The target is a PadR family transcriptional regulator from Nostocales, possibly a single domain of it.

Target sequence: MSPDVQFGSLPLSSFEEAILNSLLLEERYGLQIIEAIEEISEGRILINVGTLYPTLRQLEKKKIIESRLEDKRLESRRGKARKYYKLTSKGRDLVEHMNYMRQQLTNWKQS

Starting binder: GEEEEEEEDGYSKEEVREFREKMIAKIAARLRRLFRELLQAIRDGDTEAVRRTLADFLRNVEVYRKLRQ

Co-folded model of the target and the binder:
Amino acid sequence: MSPDVQFGSLPLSSFEEAILNSLLLEERYGLQIIEAIEEISEGRILINVGTLYPTLRQLEKKKIIESRLEDKRLESRRGKARKYYKLTSKGRDLVEHMNYMRQQLTNWKQS
Amino acid sequence: GEEEEEEEDGYSKEEVREFREKMIAKIAARLRRLFRELLQAIRDGDTEAVRRTLADFLRNVEVYRKLRQ
């Protein structure tokens, strides 16, 4: 567990949080992130690439996510090499802590 | 040096169309599920479930309409 858990000093928008959660299980390229967020939110959040990319850039600058280019030699798809994103260890710690906090608040309200 | 990022519309027109079609199909399937759940909530007389499921259904109708425009 990271020794530095920061709750109030690193607020994430619901959009940023959705992005990070979409990357918990696998790396994704931009359209896949949009798809995953819509699915996770069940229609509450549908975003376009114009909104997505500035956010991804900021998260990458903060080293919460990282990217790689796909190896085009292994892909037959036309177009530019896709950029896949995944959580860094910092990003994973952040997401898991946020999810833990939500679980604790939910349990508290039920008691 | 390279540009610091790809353009936000770096996807081909074909890729965007395929994505939209996939999303439409997923939302349509979700609407069918929500409609069945709504009918069940009505049969059960569960007023809270009816209200919740109807809100979910209507929200997803709007997503469906936007994707088809």

All structures and binding effects described here are computed rather than measured.

The first candidate gives the binder aspartate in place of Glu7, leucine in place of Tyr11 and methionine in place of Arg59. Glu7 has no steady contact. Tyr11, in the loop after the binder's first helix, lies against the target's Tyr29, Leu31 and Val49 and hydrogen-bonds to Tyr53 and the Gly30–Leu31 backbone. Arg59, on the third helix, meets the target's Glu42–Arg44 loop. Probably, these substitutions leave the binder binding less tightly. Leu11 keeps some packing but none of the hydrogen bonds, a plausible cost.

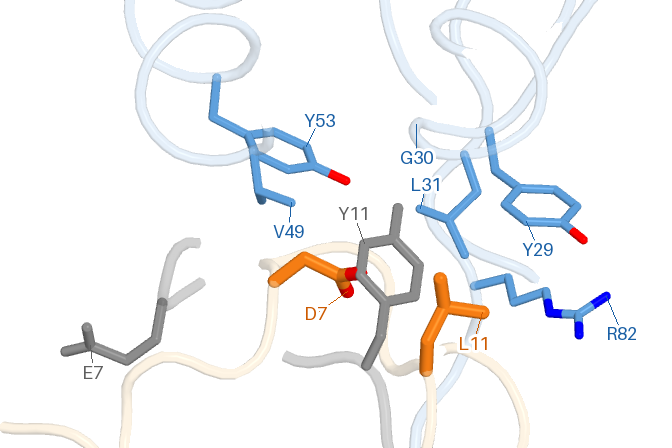
Leu11 and Asp7, with target Tyr29, Leu31 and Tyr53; old side chains are gray, new ones orange and target residues blue. Only one of the repeated predictions is pictured each time, with dashes for its possible hydrogen bonds; the text goes by what most predictions agree on, which may be fewer bonds.

Next come glycine in place of Glu5, leucine in place of Tyr11 and lysine in place of Met23. Glu5 has no regular partner, while Met23, on the second helix, rests on the target's Glu35 and Glu38. With these installed, the binder is expected to prove far inferior. No reliable complex emerges; glycine may loosen the first helix, compounding the loss of the tyrosine.

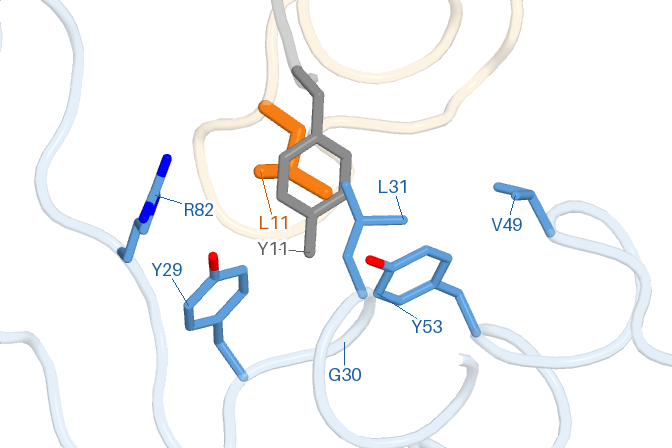
Leu11, with target Tyr29, Leu31 and Tyr53.

It is tyrosine in place of Glu5, alanine in place of Phe35 and leucine in place of Asp56 that are now evaluated. Only Asp56 engages the target, through a salt bridge to Arg44. The result is a tighter predicted binder and becomes the running best. Tyr5 settles on the target's Val49, and Leu56 against Glu42 and Arg44. Added nonpolar contact at both sites may outweigh the lost bridge.

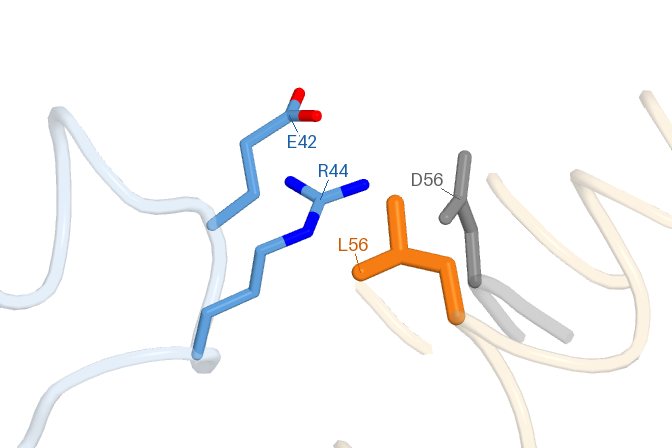
Leu56, with target Glu42 and Arg44.

We try methionine in place of Asp9, glutamate in place of Tyr11 and alanine in place of Arg59. These respectively hydrogen-bond to the target's Tyr53, the Gly30–Leu31 backbone and the Gly43–Arg44 backbone. Modelled binding holds about steady, and the running best stays. Met9 leans on Tyr53, Ala59 only grazes the target, and Glu11 bonds to Tyr53 and the Leu31 backbone, apparently taking over the tyrosine's polar role.

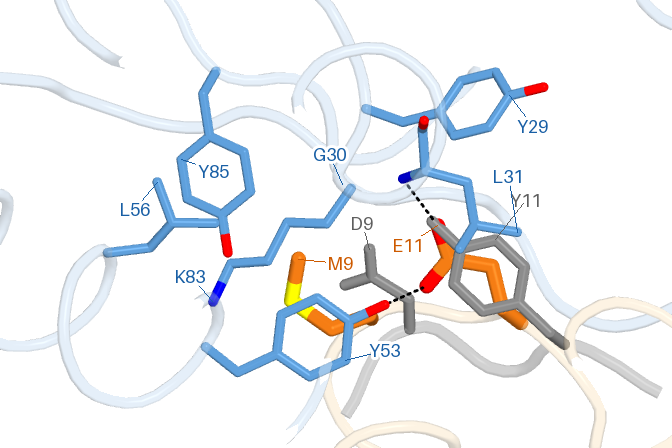
Glu11 and Met9, with target Gly30, Leu31 and Tyr53.

Another candidate has phenylalanine in place of Asp9, tyrosine in place of Glu15, histidine in place of Arg30 and isoleucine in place of Val63. Asp9 bonds to the target's Tyr53, Glu15 pairs with Arg77 and Arg82, Arg30 pairs with Glu38, and Val63 brushes Gly43 and Leu46. Probably, the binder now binds much less tightly. It cannot be placed with confidence, perhaps because salt bridges go at both ends of its second helix.

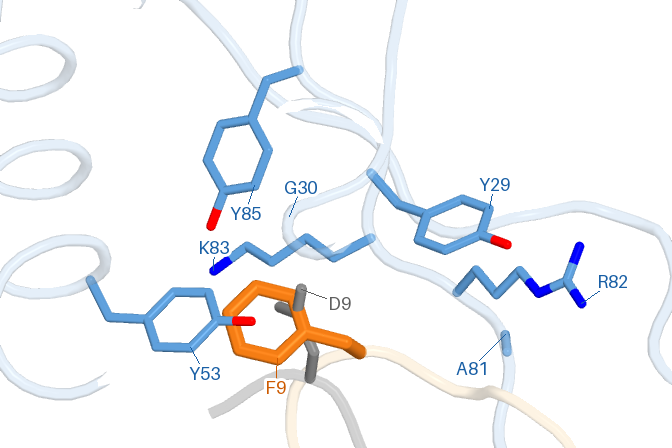
Phe9, with target Tyr53, Lys83 and Tyr85.

Now take arginine in place of Glu4, aspartate in place of Glu8, glutamine in place of Lys26 and methionine in place of Leu56. Glu4 touches the target's Val49, Glu8 reaches Tyr53 and Arg57, Lys26 bridges Glu35 and Glu39, and Leu56 lies on Glu42 and Arg44. With these installed, the binder should prove inferior, by prediction. Arg4 disengages, Asp8 and Met56 scarcely make contact, and Gln26 keeps just a hydrogen bond to Glu35. The loss looks distributed.

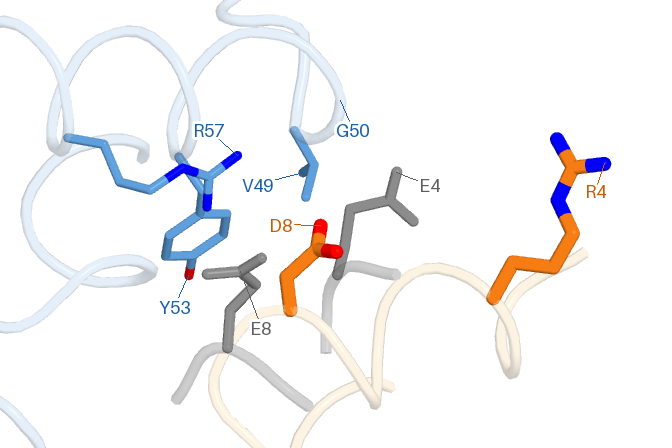
Asp8 and Arg4, with target Val49, Tyr53 and Arg57.

Under evaluation next are proline in place of Lys22, which pairs with the target's Glu35, and methionine in place of Leu56, which covers Glu42 and Arg44. The result is a far looser predicted binder than the running best, with no dependable binding mode. Proline is the natural suspect, since it removes a charge and interrupts the second helix's backbone hydrogen bonding.

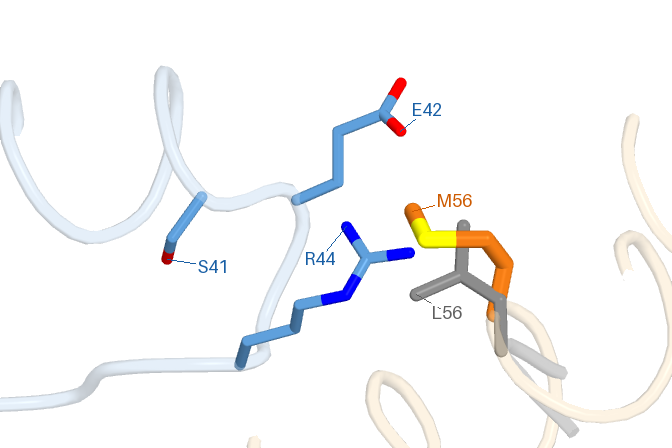
Met56, overlaid on the earlier pose, with target Ser41, Glu42 and Arg44.

We then try alanine in place of Met23, histidine in place of Lys26, tyrosine in place of Arg30 and phenylalanine in place of Asn60. The first three face the target's helix bearing Glu35, Glu38 and Glu39, and Asn60 bonds to the Glu42 backbone. Binding drops sharply in the model, and the docking is uncertain. That acidic surface presumably needs the positive charges just removed.

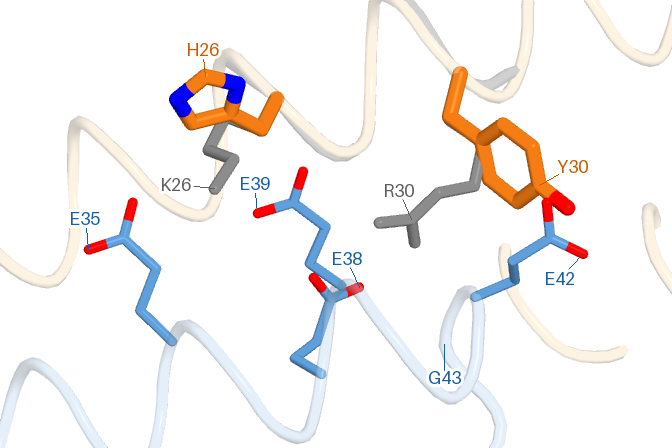
His26 and Tyr30, overlaid on the earlier pose, with target Glu35, Glu38, Glu39 and Glu42.

Consider histidine in place of Tyr11, glutamine in place of Lys26 and glutamate in place of Arg30. Tyr11 holds the target's Tyr29–Leu31 segment, and the two basic residues pair with its glutamates. Probably, this leaves the binder binding far less tightly. No convincing complex forms, and Glu30 would likely be repelled by the target's Glu38 and Glu42.

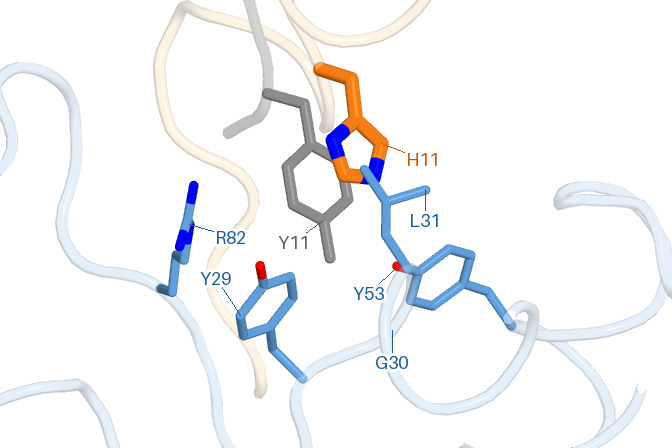
His11, overlaid on the earlier pose, with target Tyr29, Leu31 and Tyr53.

The next candidate carries glutamine in place of Glu4, lysine in place of Arg30, glutamine in place of Asn60 and tryptophan in place of Leu67. The originals contact the target's Val49, Glu38 and Glu42, the Glu42 backbone, and Leu46, respectively. With these installed, the binder is expected to prove roughly equivalent, and is not kept. Both glutamines preserve the old contacts, Lys30 pairs with Glu42, and Trp67 shifts to Ile34 and Glu38. Retaining charge and hydrogen bonding seems to make these changes tolerable.

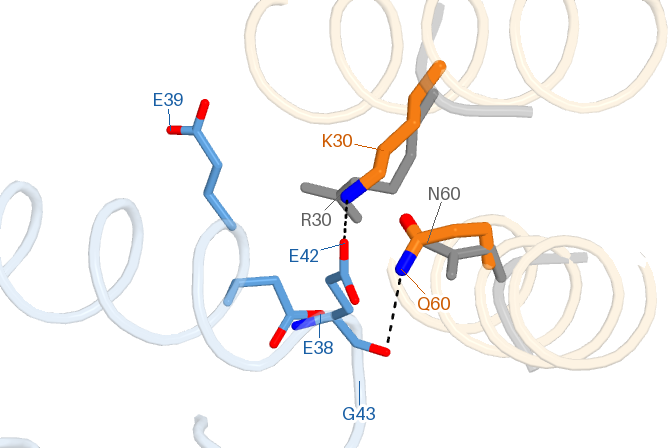
Lys30 and Gln60, with target Glu38, Glu39 and Glu42.

Here we evaluate aspartate in place of both Glu4 and Glu8, histidine in place of Tyr11 and methionine in place of Phe19. The glutamates reach the target's Val49, Tyr53 and Arg57, Tyr11 sits by Tyr29 and Leu31, and Phe19 covers Leu31, Ile34 and Glu35. The result is a looser predicted binder. His11 retains much of the loop contact, but Met19 misses Ile34, and the aspartates largely disengage, probably being too short.

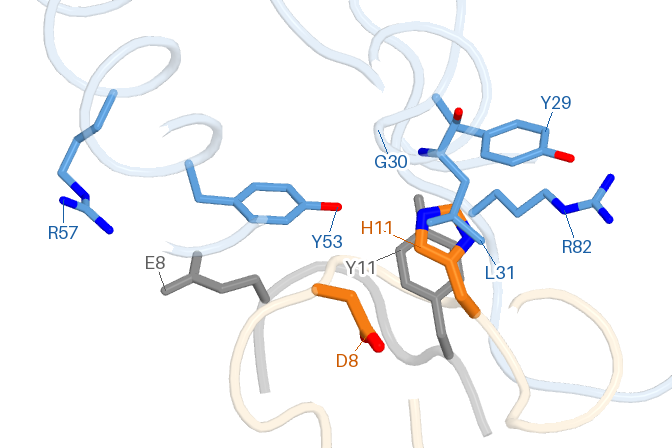
His11 and Asp8, with target Leu31, Tyr53 and Arg57.

We try methionine in place of Asp9 and glutamate in place of Tyr11 again, now with serine in place of Ala55 and leucine in place of Val63. Asp9 bonds to the target's Tyr53 and Tyr11 to the Gly30–Leu31 backbone; Ala55 has no steady partner, and Val63 skims Gly43 and Leu46. Modelled binding rises, giving a new running best. Met9 nestles among the target's Tyr53, Leu56 and Tyr85 and makes a backbone bond to Lys83. Glu11 keeps the backbone bonds, and the longer Leu63 sits properly on Gly43 and Leu46. Met9 and Glu11 brought no gain in their earlier combination, so context evidently matters.

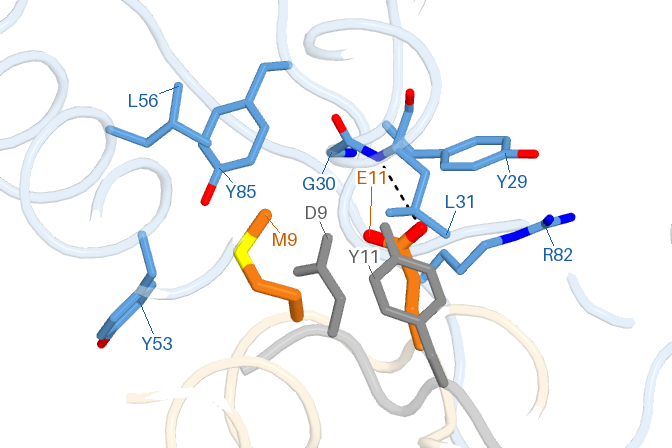
Met9 and Glu11, with target Leu31, Tyr53, Leu56 and Tyr85.

Then come valine in place of Glu11, histidine in place of Phe19, threonine in place of Ile27 and arginine in place of Leu39. Glu11 bonds to the target's Gly30–Leu31 backbone and Phe19 covers Leu31 and Ile34, while Ile27 grazes Glu38 and Leu39 has no steady target contact. Probably, the binder is left binding much less tightly. Its placement is unreliable; valine's side chain cannot hydrogen-bond, and histidine may be too polar for that greasy patch.

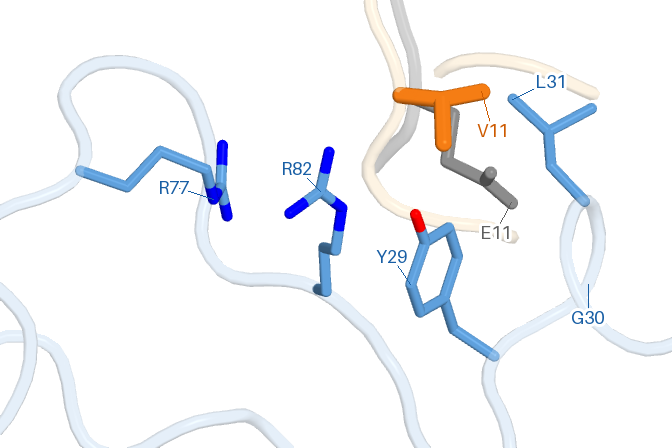
Val11, with target Tyr29, Gly30, Leu31 and Arg82.

Now we have phenylalanine in place of Gly1, which has no steady partner, and tyrosine in place of Glu15, which pairs with the target's Arg77. With these installed, the binder is predicted to prove far inferior. Phe1 finds no contact, Tyr15 turns to the target's Tyr29 and Leu31, and the binder's Met9 slips off Leu56 and Tyr85. The lost salt bridge may have helped seat this whole region.

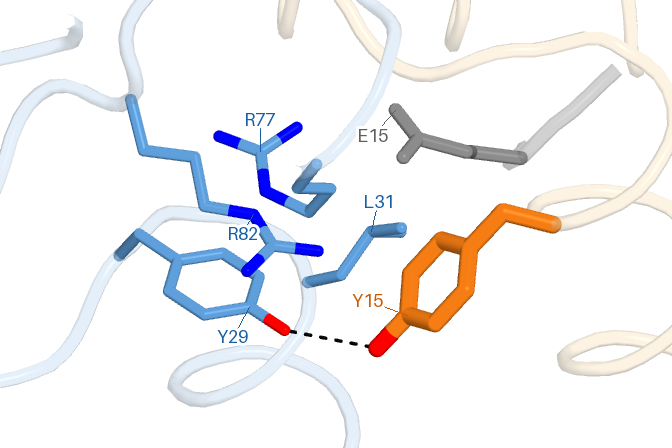
Tyr15, with target Tyr29, Leu31, Arg77 and Arg82.

It is leucine in place of Tyr5, tyrosine in place of Glu7, valine in place of Met9 and isoleucine in place of Glu15 that we evaluate next. Tyr5 contacts the target's Leu31 and Val49, Glu7 makes a backbone bond with Lys80, Met9 lies among Tyr53, Leu56 and Tyr85, and Glu15 pairs with Arg77. The result is a far looser predicted binder with no trustworthy pose, plausibly because several anchors change at once.

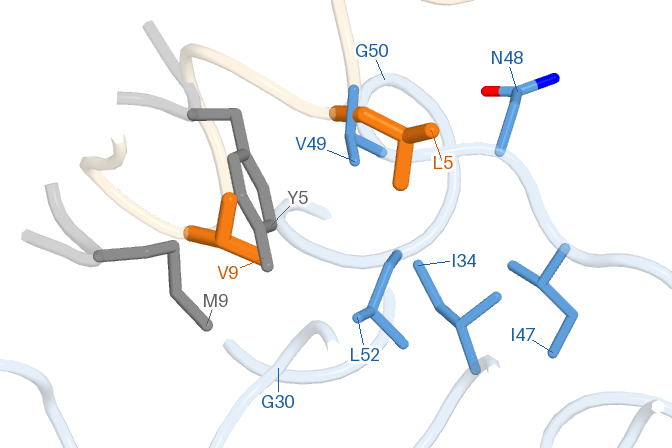
Val9 and Leu5, overlaid on the earlier pose, with target Ile34, Val49 and Leu52.

We try arginine in place of Lys22, glutamate in place of Leu56 and valine in place of Leu63. Lys22 pairs with the target's Glu35, and the leucines cover its Glu42–Leu46 stretch. Binding drops steeply in the model. Arg22 hardly reaches Glu35, Glu56 makes no lasting contact, and Val63 loses Leu46. This fits a preference for leucine at both third-helix sites, though neither is tested alone.

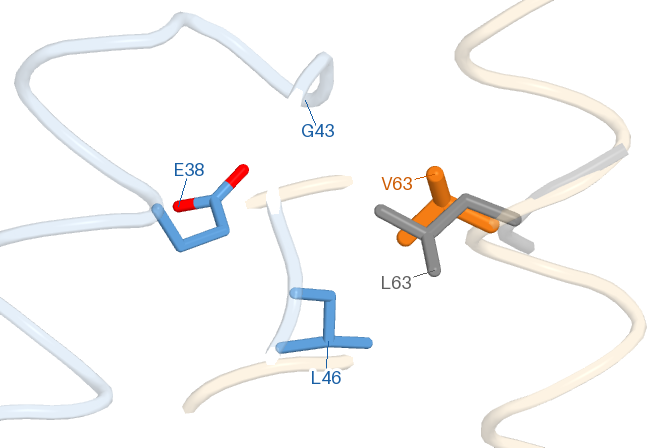
Val63, with target Glu38, Gly43 and Leu46.

Another candidate puts alanine in place of Glu2, tyrosine in place of Glu8, alanine in place of Glu11 and glutamate in place of Arg33. Glu2 brushes the target's Val49, Glu8 bonds to Tyr53, Glu11 to the Gly30–Leu31 backbone, and Arg33 pairs with Glu42. Probably, binding becomes much weaker. No clear pose results; Ala11 lacks a hydrogen-bonding side chain, and Glu33 would face a like charge.

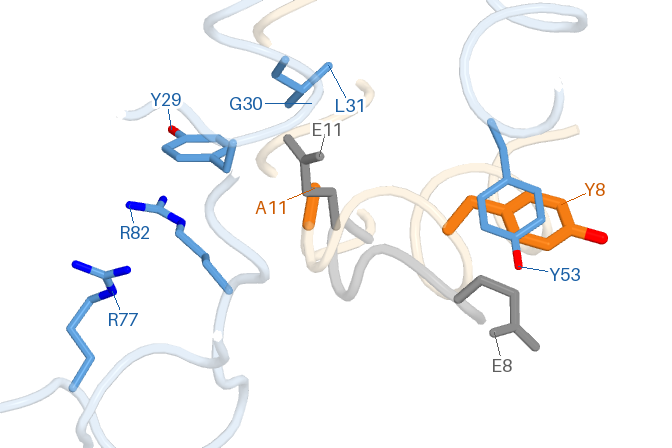
Tyr8 and Ala11, with target Gly30, Leu31 and Tyr53.

Next are serine in place of Gly1, which has no regular contact, and alanine in place of Arg59, which sits close to the target's Arg44. With these installed, the binder is expected to prove superior, and becomes the running best. Ser1 just brushes the target's Gly50, and Ala59 grazes Gly43 and Arg44. Relief of repulsion between the arginines is a reasonable explanation, though Ala59 gave no net gain in an earlier setting where Arg59 bonded to that loop's backbone.

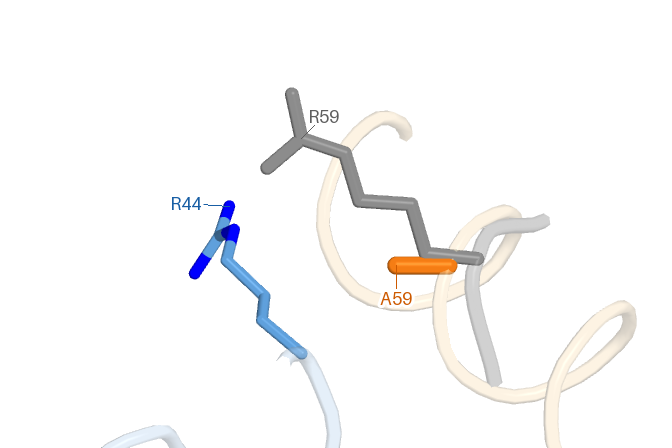
Ala59, with target Arg44.

We evaluate glycine in place of Ser1, glutamate in place of Tyr5 and alanine in place of Lys13. Ser1 skims the target's Gly50, Tyr5 rests on Val49 and bonds to the Leu31 backbone, and Lys13 has no steady partner. The result is a far looser predicted binder than the running best. None of the new residues holds a contact, and the binder's Glu4 and Glu8 stop lying against Tyr53, suggesting that Tyr5 helps seat the first helix.

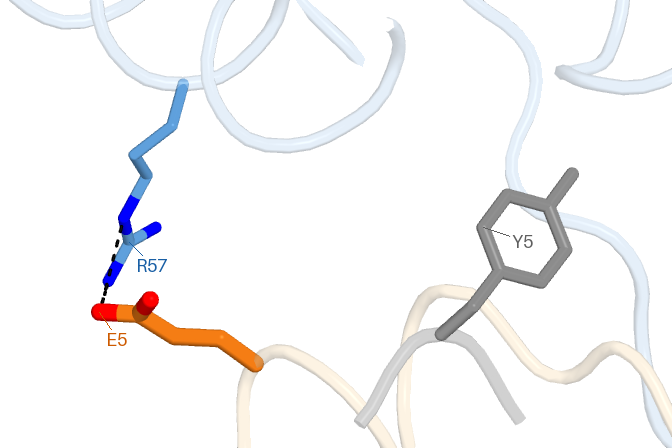
Glu5, with the old binder overlaid on the new pose and target Arg57 drawn.

The best design overall is therefore the one that introduces Ser1 and Ala59, carrying forward Tyr5, Met9, Glu11, Ala35, Ser55, Leu56 and Leu63. It is predicted to bind far better than the start, with a confidently modelled interface.

Final binder: SEEEYEEEMGESKEEVREFREKMIAKIAARLRRLARELLQAIRDGDTEAVRRTLSLFLANVELYRKLRQ

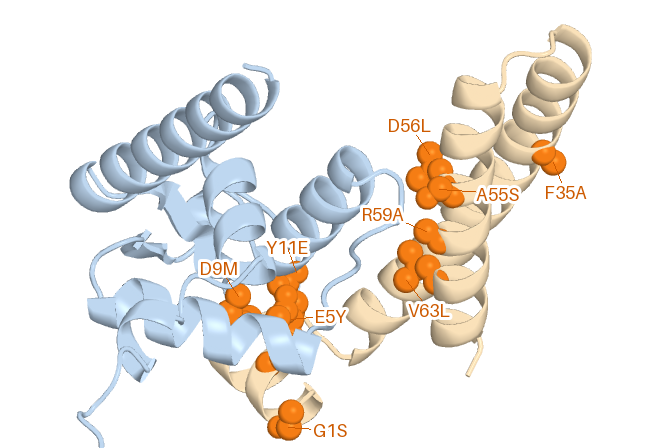
The final complex, with the target pale blue, the binder pale orange and side chains that differ from the start as orange spheres.

The predictions favor a binder whose first helix offers tyrosine at 5 to the target's Val49 and Leu31, and methionine at 9 to Tyr53, Leu56 and Tyr85, with long side chains at 4 and 8 reaching toward Tyr53 and Arg57. Binder position 11 prefers a hydrogen-bonding residue, such as glutamate or tyrosine, for the Gly30–Leu31 backbone.

On the second helix, they favor Glu15 opposite the target's Arg77 and Arg82, Phe19 over Leu31 and Ile34, and basic residues at 22, 26 and 30 along the acidic ridge from Glu35 to Glu42. On the third, they favor leucines at 56 and 63 and an amide at 60 against the target's Glu42–Leu46 stretch, with a small neutral residue at 59 beside Arg44.

Since substitutions always come in groups, these preferences are inferences. The predictions argue against acids facing the acidic ridge, nonpolar residues at 11, losing the charge at 15, shortening Glu4 and Glu8, and proline within the second helix.